Mutating a minibinder against Csm2

The target was the CRISPR system Cms protein Csm2 from Cyanobacteriota.

Target sequence: MPEQIKPKQSYPPGNSRTSNPQTNTSTTQNIVEDIIKTINDLTDGLKTYPIRNLVKHAEEFGPYLKQQRLETNQVRKFLDAVNRLKADLAETGDFAKIETEVVLLKPKLAYAAARQRAAKPLGEVMSAAIDKVHSKEDFERLVQLIESIIAYHKAEGGK

Starting binder: QNPFRYMTDEEIYDYLYSVLYNFLRRNIGESKINESVIRPLAREIEEEFTYDQLLEFVRKVKQ

Predicted starting complex, target first:
């Protein structure tokens, strides 16, 4: 059993280097940078993040996070806050009632990333996404993004 | 040197409240801030963080 420990070798280029069409500019290196660039280029809010691209990104990013040894308990407070805000928005339909708490997710992510290096890539992606959330529809896309990432992280054996 | 070690819990809470308030003001503007959600977050951070974690948190939020 060789010591080709994929988690360590699977920093950005490892797992996705040969079969990943997402980052083909000559080096398929950094899914984090690709997602952040996609999000930063959105001019009309996160709701304009194409759902097919979102799913493709999550399909690559989830396994990347597992390779970085992210465990979801390291970001549990963030995930719980998103779920509470999702429920609040579903009940009221009023994004203005949750907007302060949505923006406060960024400090929560910054803290999680500072305590757990494995949470840093997720914190960067989700912080960029939160900057594009100004409406109910934007927040719904944020929920789709994080739910897809977690689903693919779990599919790769992540806890 | 960590200045939080010379502060009471309430002084730390008040400071954290102001840090979060100013962050929100920069990001969504004062008229949109729901202050009622700041208080429990500031209290949680004051209660749960070590002094070193408080320093790092404040540095990150202020940048």
């Amino acid at each position: 059993m060789p010591e080709q420990i994929k988690p360590k070798q699977s920093y950005p280029p490892g797992n996705s280097r040969t079969s990943n069409p997402q980052t083909n500019t000559s080096t398929t290196q950094n899914i984090v940078e690709d997602i952040i660039k996609t999000i930063n280029d959105l001019t009309d809010g996160l709701k304009t993040y194409p759902i097919r691209n979102l799913v493709k990104h999550a399909e690559e990013f989830g396994p990347y996070l597992k390779q970085q040894r992210l465990e979801t308990n390291q970001v549990r407070k963030f995930l719980d806050a998103v779920n509470r805000l999702k429920a609040d928005l579903a009940e009221t339909g009023d994004f203005a009632k949750i907007e302060t708490e949505v923006v406060l997710l960024k400090p929560k992510l910054a803290y999680a990333a500072a305590r757990q290096r494995a949470a840093k890539p997720l914190g960067e992606v989700m912080s960029a996404a939160i900057d594009k959330v100004h409406s109910k529809e934007d927040f719904e896309r944020l929920v789709q993004l994080i739910e897809s990432i977690i689903a693919y992280h779990k599919a790769e054996g992540g806890k | 040197q960590n200045p939080f070690r010379y502060m009471t819990d309430e002084e730390i809470y008040d400071y954290l409240y102001s840090v979060l308030y100013n962050f929100l003001r920069r990001n969504i503007g004062e008229s949109k801030i729901n202050e009622s959600v700041i208080r429990p977050l500031a209290r949680e951070i004051e209660e749960e963080f070590t002094y070193d974690q408080l320093l790092e948190f404040v540095r990150k939020v202020k940048q």

All structures and binding outcomes here were predicted by computer rather than measured.

1. The binder mutation Glu48Asp, in helix 2, brought a large predicted gain and became the incumbent, the design to beat and build on. Glutamate had formed a salt bridge with target Lys77, whereas aspartate hydrogen-bonded to target Tyr111. Binder Phe57 also came to rest against that tyrosine, so the shorter acid probably allowed a better fit around its ring.

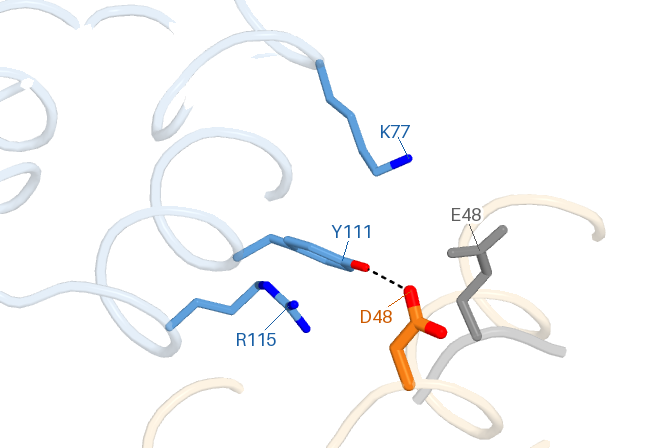
Glu48Asp, with the old side chain in gray, the new one in orange, and target Lys77, Tyr111 and Arg115 in blue. Here and below, any dashes link polar atoms that lie close in one sampled model; some don't hold up in repeat predictions, and the text doesn't count them.

2. Pairing Phe23Leu in helix 1 with Glu44Ile in helix 2 caused a large predicted loss. The phenylalanine had covered target Val103, Lys106 and Pro107, while the glutamate had made a salt bridge to target Lys77 and a hydrogen bond to Tyr111. The variant could not be placed reliably on Csm2, and neither mutation could be blamed alone.

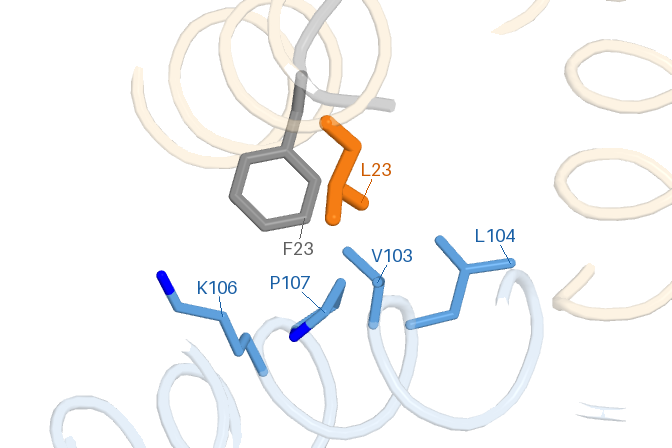
Phe23Leu beside target Val103, Leu104, Lys106 and Pro107.

3. Lys32Glu, in the first loop, and Glu44Asp together gave a large predicted loss. Reversing the loop residue's charge removed its salt bridge to target Glu99, and its backbone hydrogen bond to Thr100 went too. Binder Asp44 still paired with target Lys77 but no longer reached Tyr111. Either change could have been responsible.

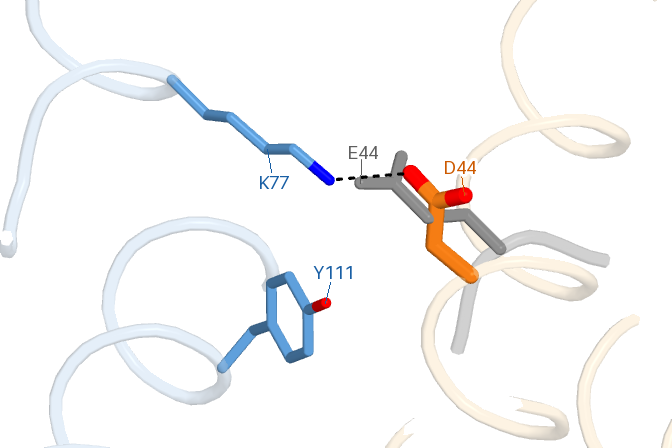
Glu44Asp with target Lys77 and Tyr111.

4. On its own, Glu44Gln produced a large predicted loss. Glutamine kept the packing against target Lys77 and Tyr111 and the hydrogen bond to the tyrosine, but a neutral amide cannot form a salt bridge. The negative charge facing Lys77 therefore seemed important, and a new hydrogen bond from binder Gln53 to the backbone of target Ala114 did not compensate.

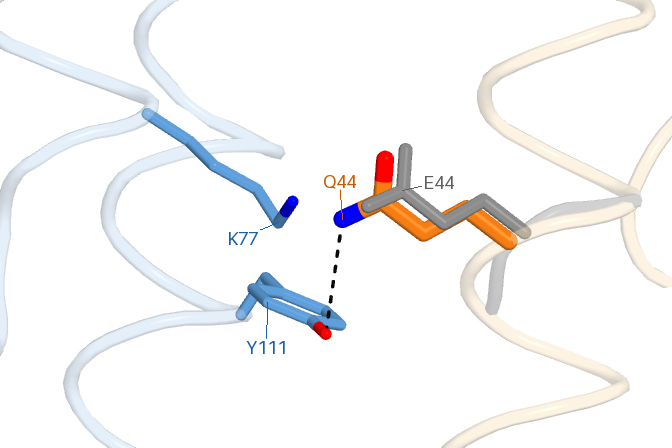
Glu44Gln with target Lys77 and Tyr111.

5. Asp48Tyr led to a large predicted loss. The new ring only grazed target Tyr111, giving up the aspartate's hydrogen bond, and binder Phe57 lost its contact there too. Since aspartate had also beaten glutamate, this position appeared to suit a short hydrogen-bond acceptor.

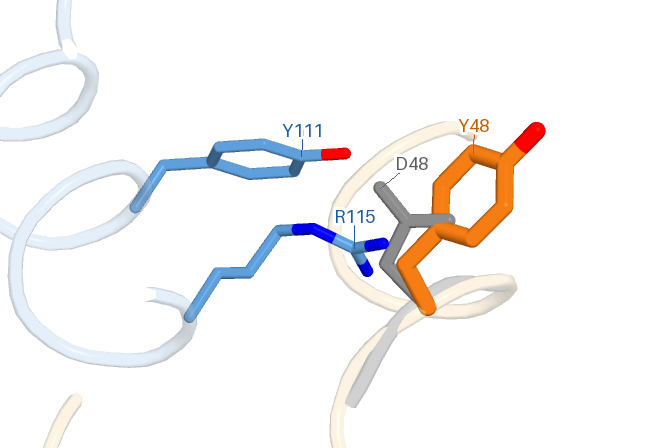
Asp48Tyr near target Tyr111 and Arg115, with the old binder overlaid on the new pose.

6. Two loop mutations, Lys32Asn and Phe49Asp, resulted in a large predicted loss, with no dependable model of the complex. The first removed the charge that had paired with target Glu99. The second put an acid where a ring had lain against target Tyr111, Ala114 and Arg115. Burying a charge is usually costly, but the two effects could not be separated.

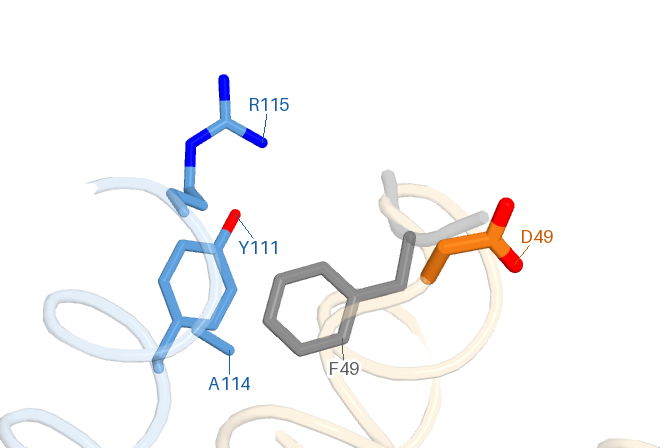
Phe49Asp near target Tyr111, Ala114 and Arg115, with the variant overlaid on the earlier design's pose.

7. Leu24Val, in helix 1, left predicted binding about the same, so the incumbent stayed. Valine still touched target Thr100 and Leu104 but fell short of Val103. Binder Ile28, Val37 and Ile45 also lost contact with target Val103, Leu104 and Tyr111, respectively, suggesting some slack in the hydrophobic packing.

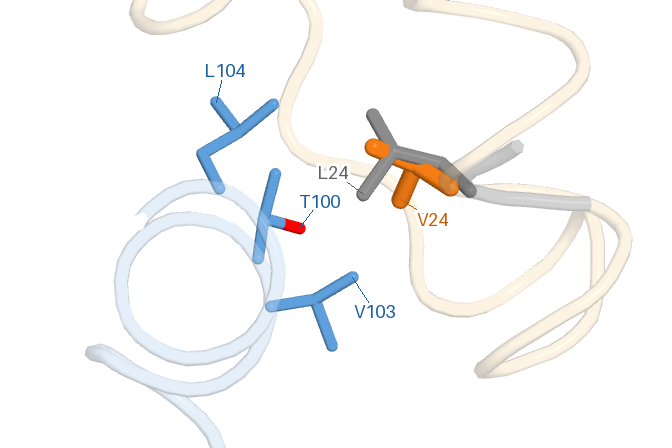
Leu24Val beside target Thr100, Val103 and Leu104.

8. With Phe49Leu came a large predicted gain, and the mutation joined Glu48Asp in the incumbent. Leucine stayed against target Tyr111 and Arg115 but let go of Ala114, which binder Gln53 now packed against. A smaller hydrophobic side chain may have let the neighboring helix 3 settle more comfortably.

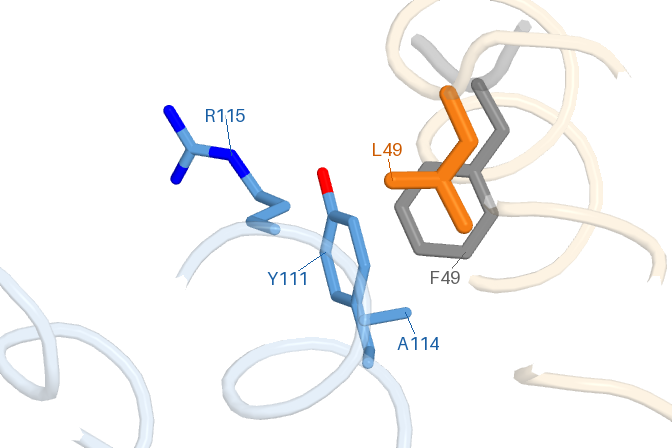
Phe49Leu with target Tyr111, Ala114 and Arg115.

9. In helix 3, Gln53Leu plus Phe57Ile brought a large predicted loss. Leucine touched target Tyr111, Ala114 and Arg115 but lacked glutamine's hydrogen bond to the Ala114 backbone. Isoleucine kept only target Tyr111, where phenylalanine had also spanned Pro107 and Ala110. Binder Glu44 and Leu49 each lost an interaction with that tyrosine, and new contacts, including a salt bridge from Glu44 to target Lys108, did not offset the combined damage.

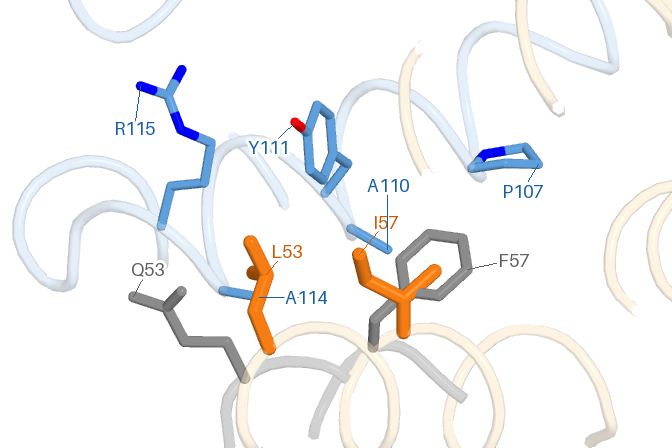
Gln53Leu and Phe57Ile among target Pro107, Ala110, Tyr111, Ala114 and Arg115.

10. Leu20Phe, in helix 1, registered a predicted loss. Both side chains rested on target Pro107, so the contacts did not explain the result. The larger, stiffer ring may simply have been harder to accommodate.

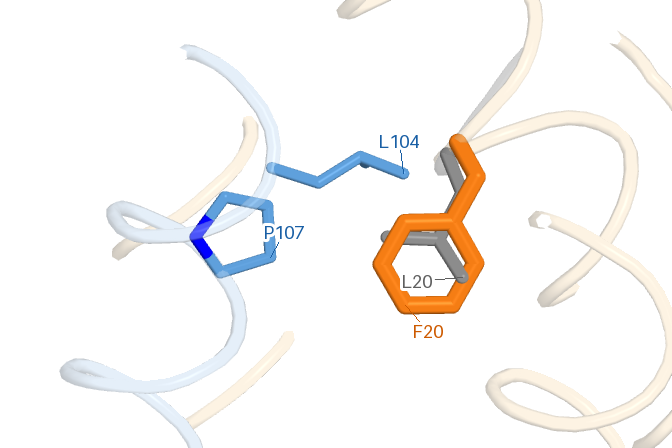
Leu20Phe near target Leu104 and Pro107.

11. Combining Val37Thr in helix 2 with Glu56Tyr in helix 3 made no clear difference to predicted binding, and neither was kept. Threonine touched target Glu101 instead of Leu104. Tyrosine exchanged a salt bridge with target Lys120 for packing against Ala113, Ala114 and Lys120, while binder Lys60 left target Ala110. These exchanges may have balanced out.

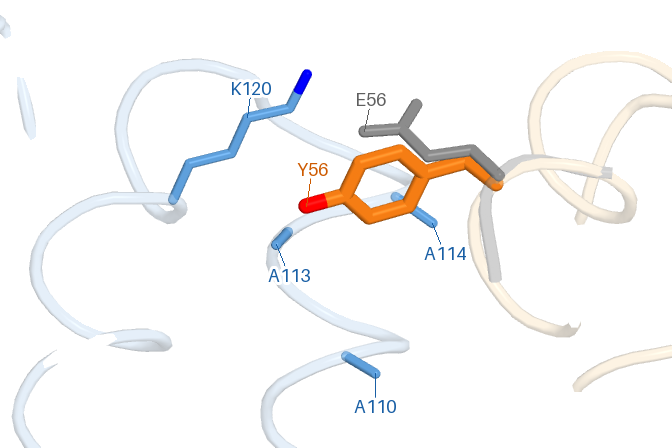
Glu56Tyr with target Ala110, Ala113, Ala114 and Lys120.

12. Phe23Met and the helix 3 mutation Lys60Val were together about neutral in the prediction, leaving the incumbent in place. Methionine held target Val103 and Pro107 but not Lys106, and valine took over lysine's contact with target Ala110. Binder Leu41 picked up target Pro107 as binder Ile28 lost target Val103, so enough hydrophobic coverage apparently survived.

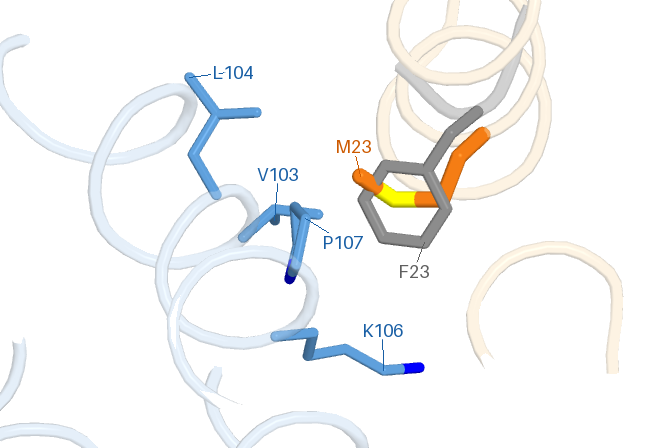
Phe23Met beside target Val103, Leu104, Lys106 and Pro107.

13. For Phe57Tyr, the result was a predicted loss. The ring still lay against target Pro107, Ala110 and Tyr111, and the tyrosine even added a hydrogen bond to the Pro107 backbone. That bond perhaps failed to repay the cost of taking a hydroxyl out of water and fitting it into a largely nonpolar site.

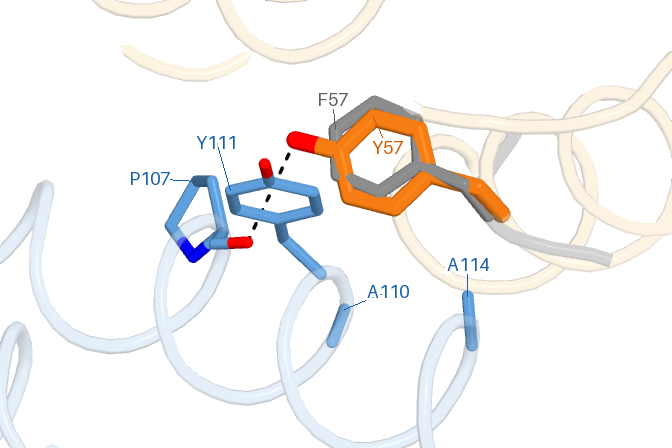
Phe57Tyr with target Pro107, Ala110, Tyr111 and Ala114.

14. Tyr13Phe in helix 1 and Val37Pro jointly delivered a predicted gain, and both entered the incumbent. Binder position 13 had no persistent contact with Csm2 before or after. Proline kept valine's contact with target Leu104 and added Glu101, and its rigid ring may have suited the start of helix 2. Neither mutation was tried alone, so the credit could not be divided.

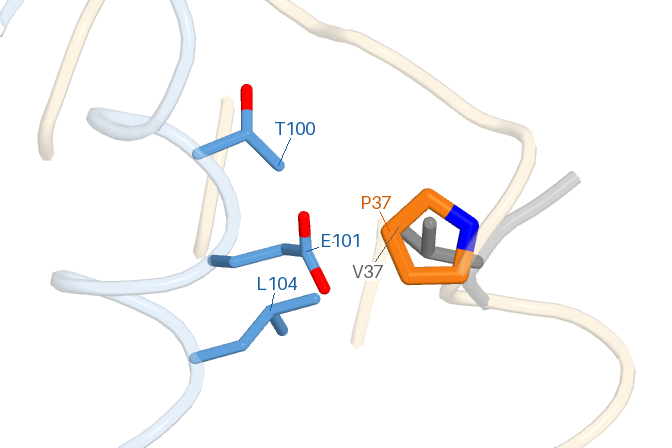
Val37Pro beside target Thr100, Glu101 and Leu104.

15. Gln53Glu came out roughly level in predicted binding and was not adopted. Glutamate gave up the hydrogen bond to the backbone of target Ala114 but packed against both Ala114 and Arg115 as the binder shifted position. That hydrogen bond thus looked replaceable.

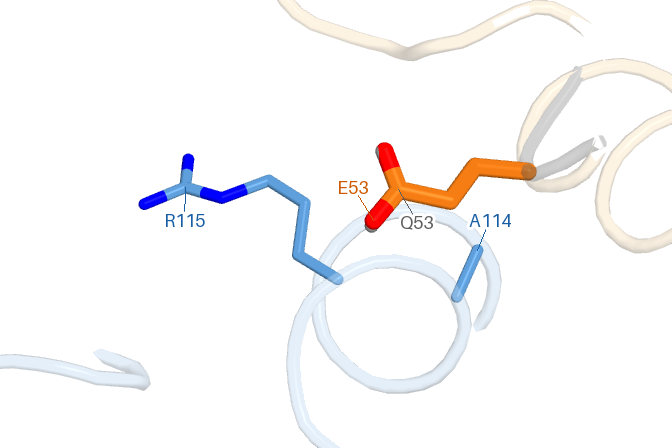
Gln53Glu near target Ala114 and Arg115, with the old binder overlaid on the new pose.

16. After Pro37Ala, predicted binding was essentially unchanged, and proline stayed. Alanine merely brushed target Thr100, Glu101 and Leu104, where proline had sat against the last two. This cast doubt on proline's ring or extra packing as the explanation for variant 14.

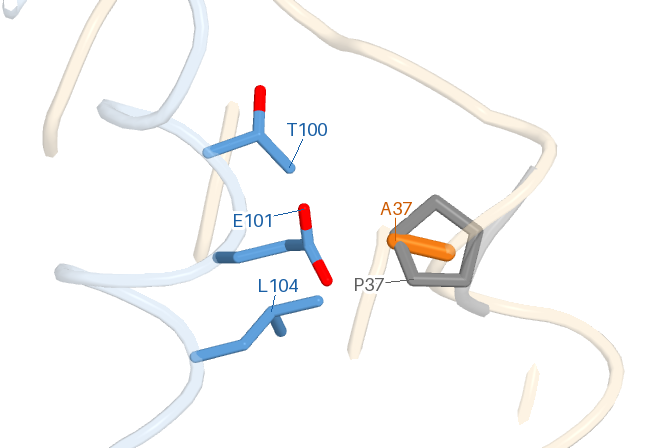
Pro37Ala with target Thr100, Glu101 and Leu104.

17. Leu41Phe in helix 2, together with Gln53Glu, amounted to a predicted tie, and the incumbent stood. Phenylalanine extended leucine's contact with target Lys108 to Pro107 and Tyr111, while glutamate made the same exchange as in variant 15. Binder Asp48 switched its salt bridge from target Arg115 to Lys77. Target Tyr111 lost its hydrogen bond with binder Glu44 and its packing with binder Ile45, possibly cancelling any benefit.

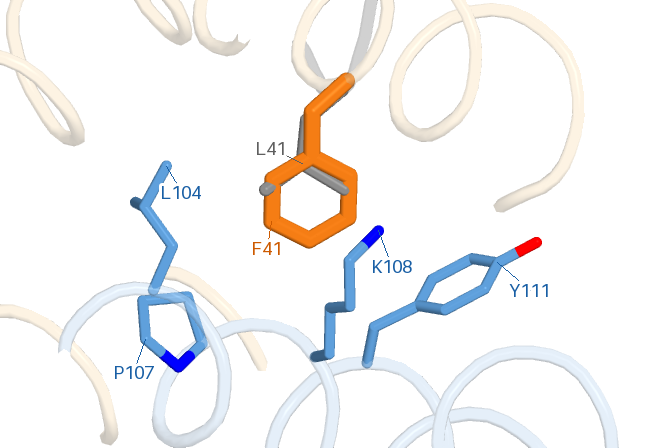
Leu41Phe among target Leu104, Pro107, Lys108 and Tyr111.

18. Ser36Glu in the first loop and Ile45Leu in helix 2 yielded neither a clear predicted gain nor a loss, and were set aside. Neither serine nor glutamate engaged Csm2 consistently. Leucine leaned on target Tyr111 as isoleucine had, in keeping with their similar size and chemistry.

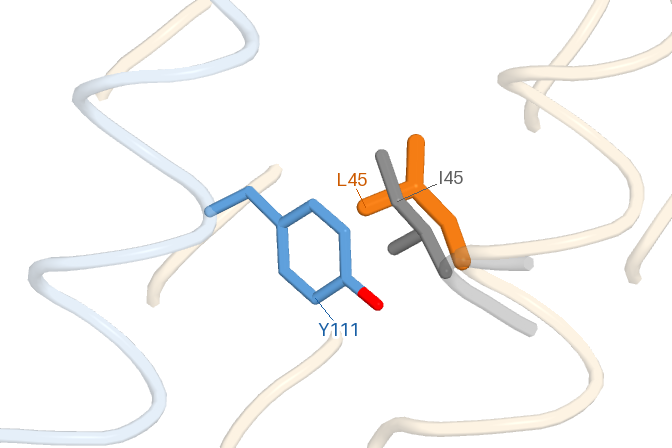
Ile45Leu beside target Tyr111.

The best design overall was variant 14, which carried Tyr13Phe, Val37Pro, Glu48Asp and Phe49Leu. It showed a large predicted gain over the start, and its interface was modelled with confidence.

Final binder: QNPFRYMTDEEIFDYLYSVLYNFLRRNIGESKINESPIRPLAREIEEDLTYDQLLEFVRKVKQ

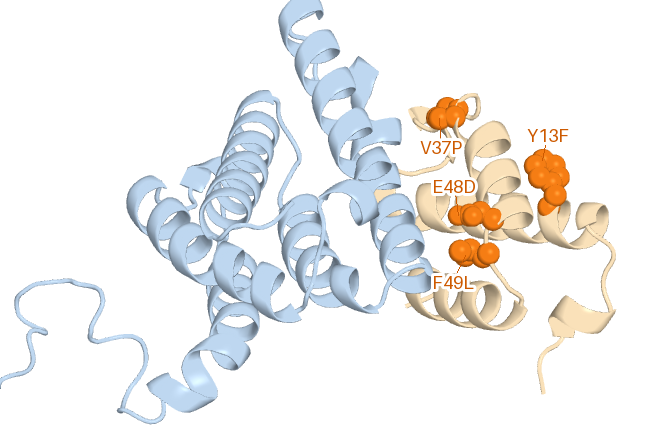
The final complex, with Csm2 in pale blue, the binder in pale orange and the side chains that differ from the start as orange spheres.

Against this target, the predictions favored a hydrophobic face with well-placed charges at its edges. Binder Leu20, Phe23, Leu24, Ile28, Phe57 and Val61 covered the target helix around Val103, Leu104, Pro107 and Ala110, while binder Lys32 and Glu56 paired with target Glu99 and Lys120. The clearest preferences surrounded target Tyr111. There the binder did best with a glutamate at 44 that also reached target Lys77, a short aspartate at 48 for hydrogen bonding, and leucine rather than phenylalanine at 49.

Binder positions 24, 37, 45 and 53 tolerated modest substitutions. The predictions argued against neutralizing Glu44, lengthening Asp48, enlarging Leu20 to phenylalanine or adding a hydroxyl to Phe57. They also favored keeping Lys32, though less certainly, because it was only ever changed alongside another residue.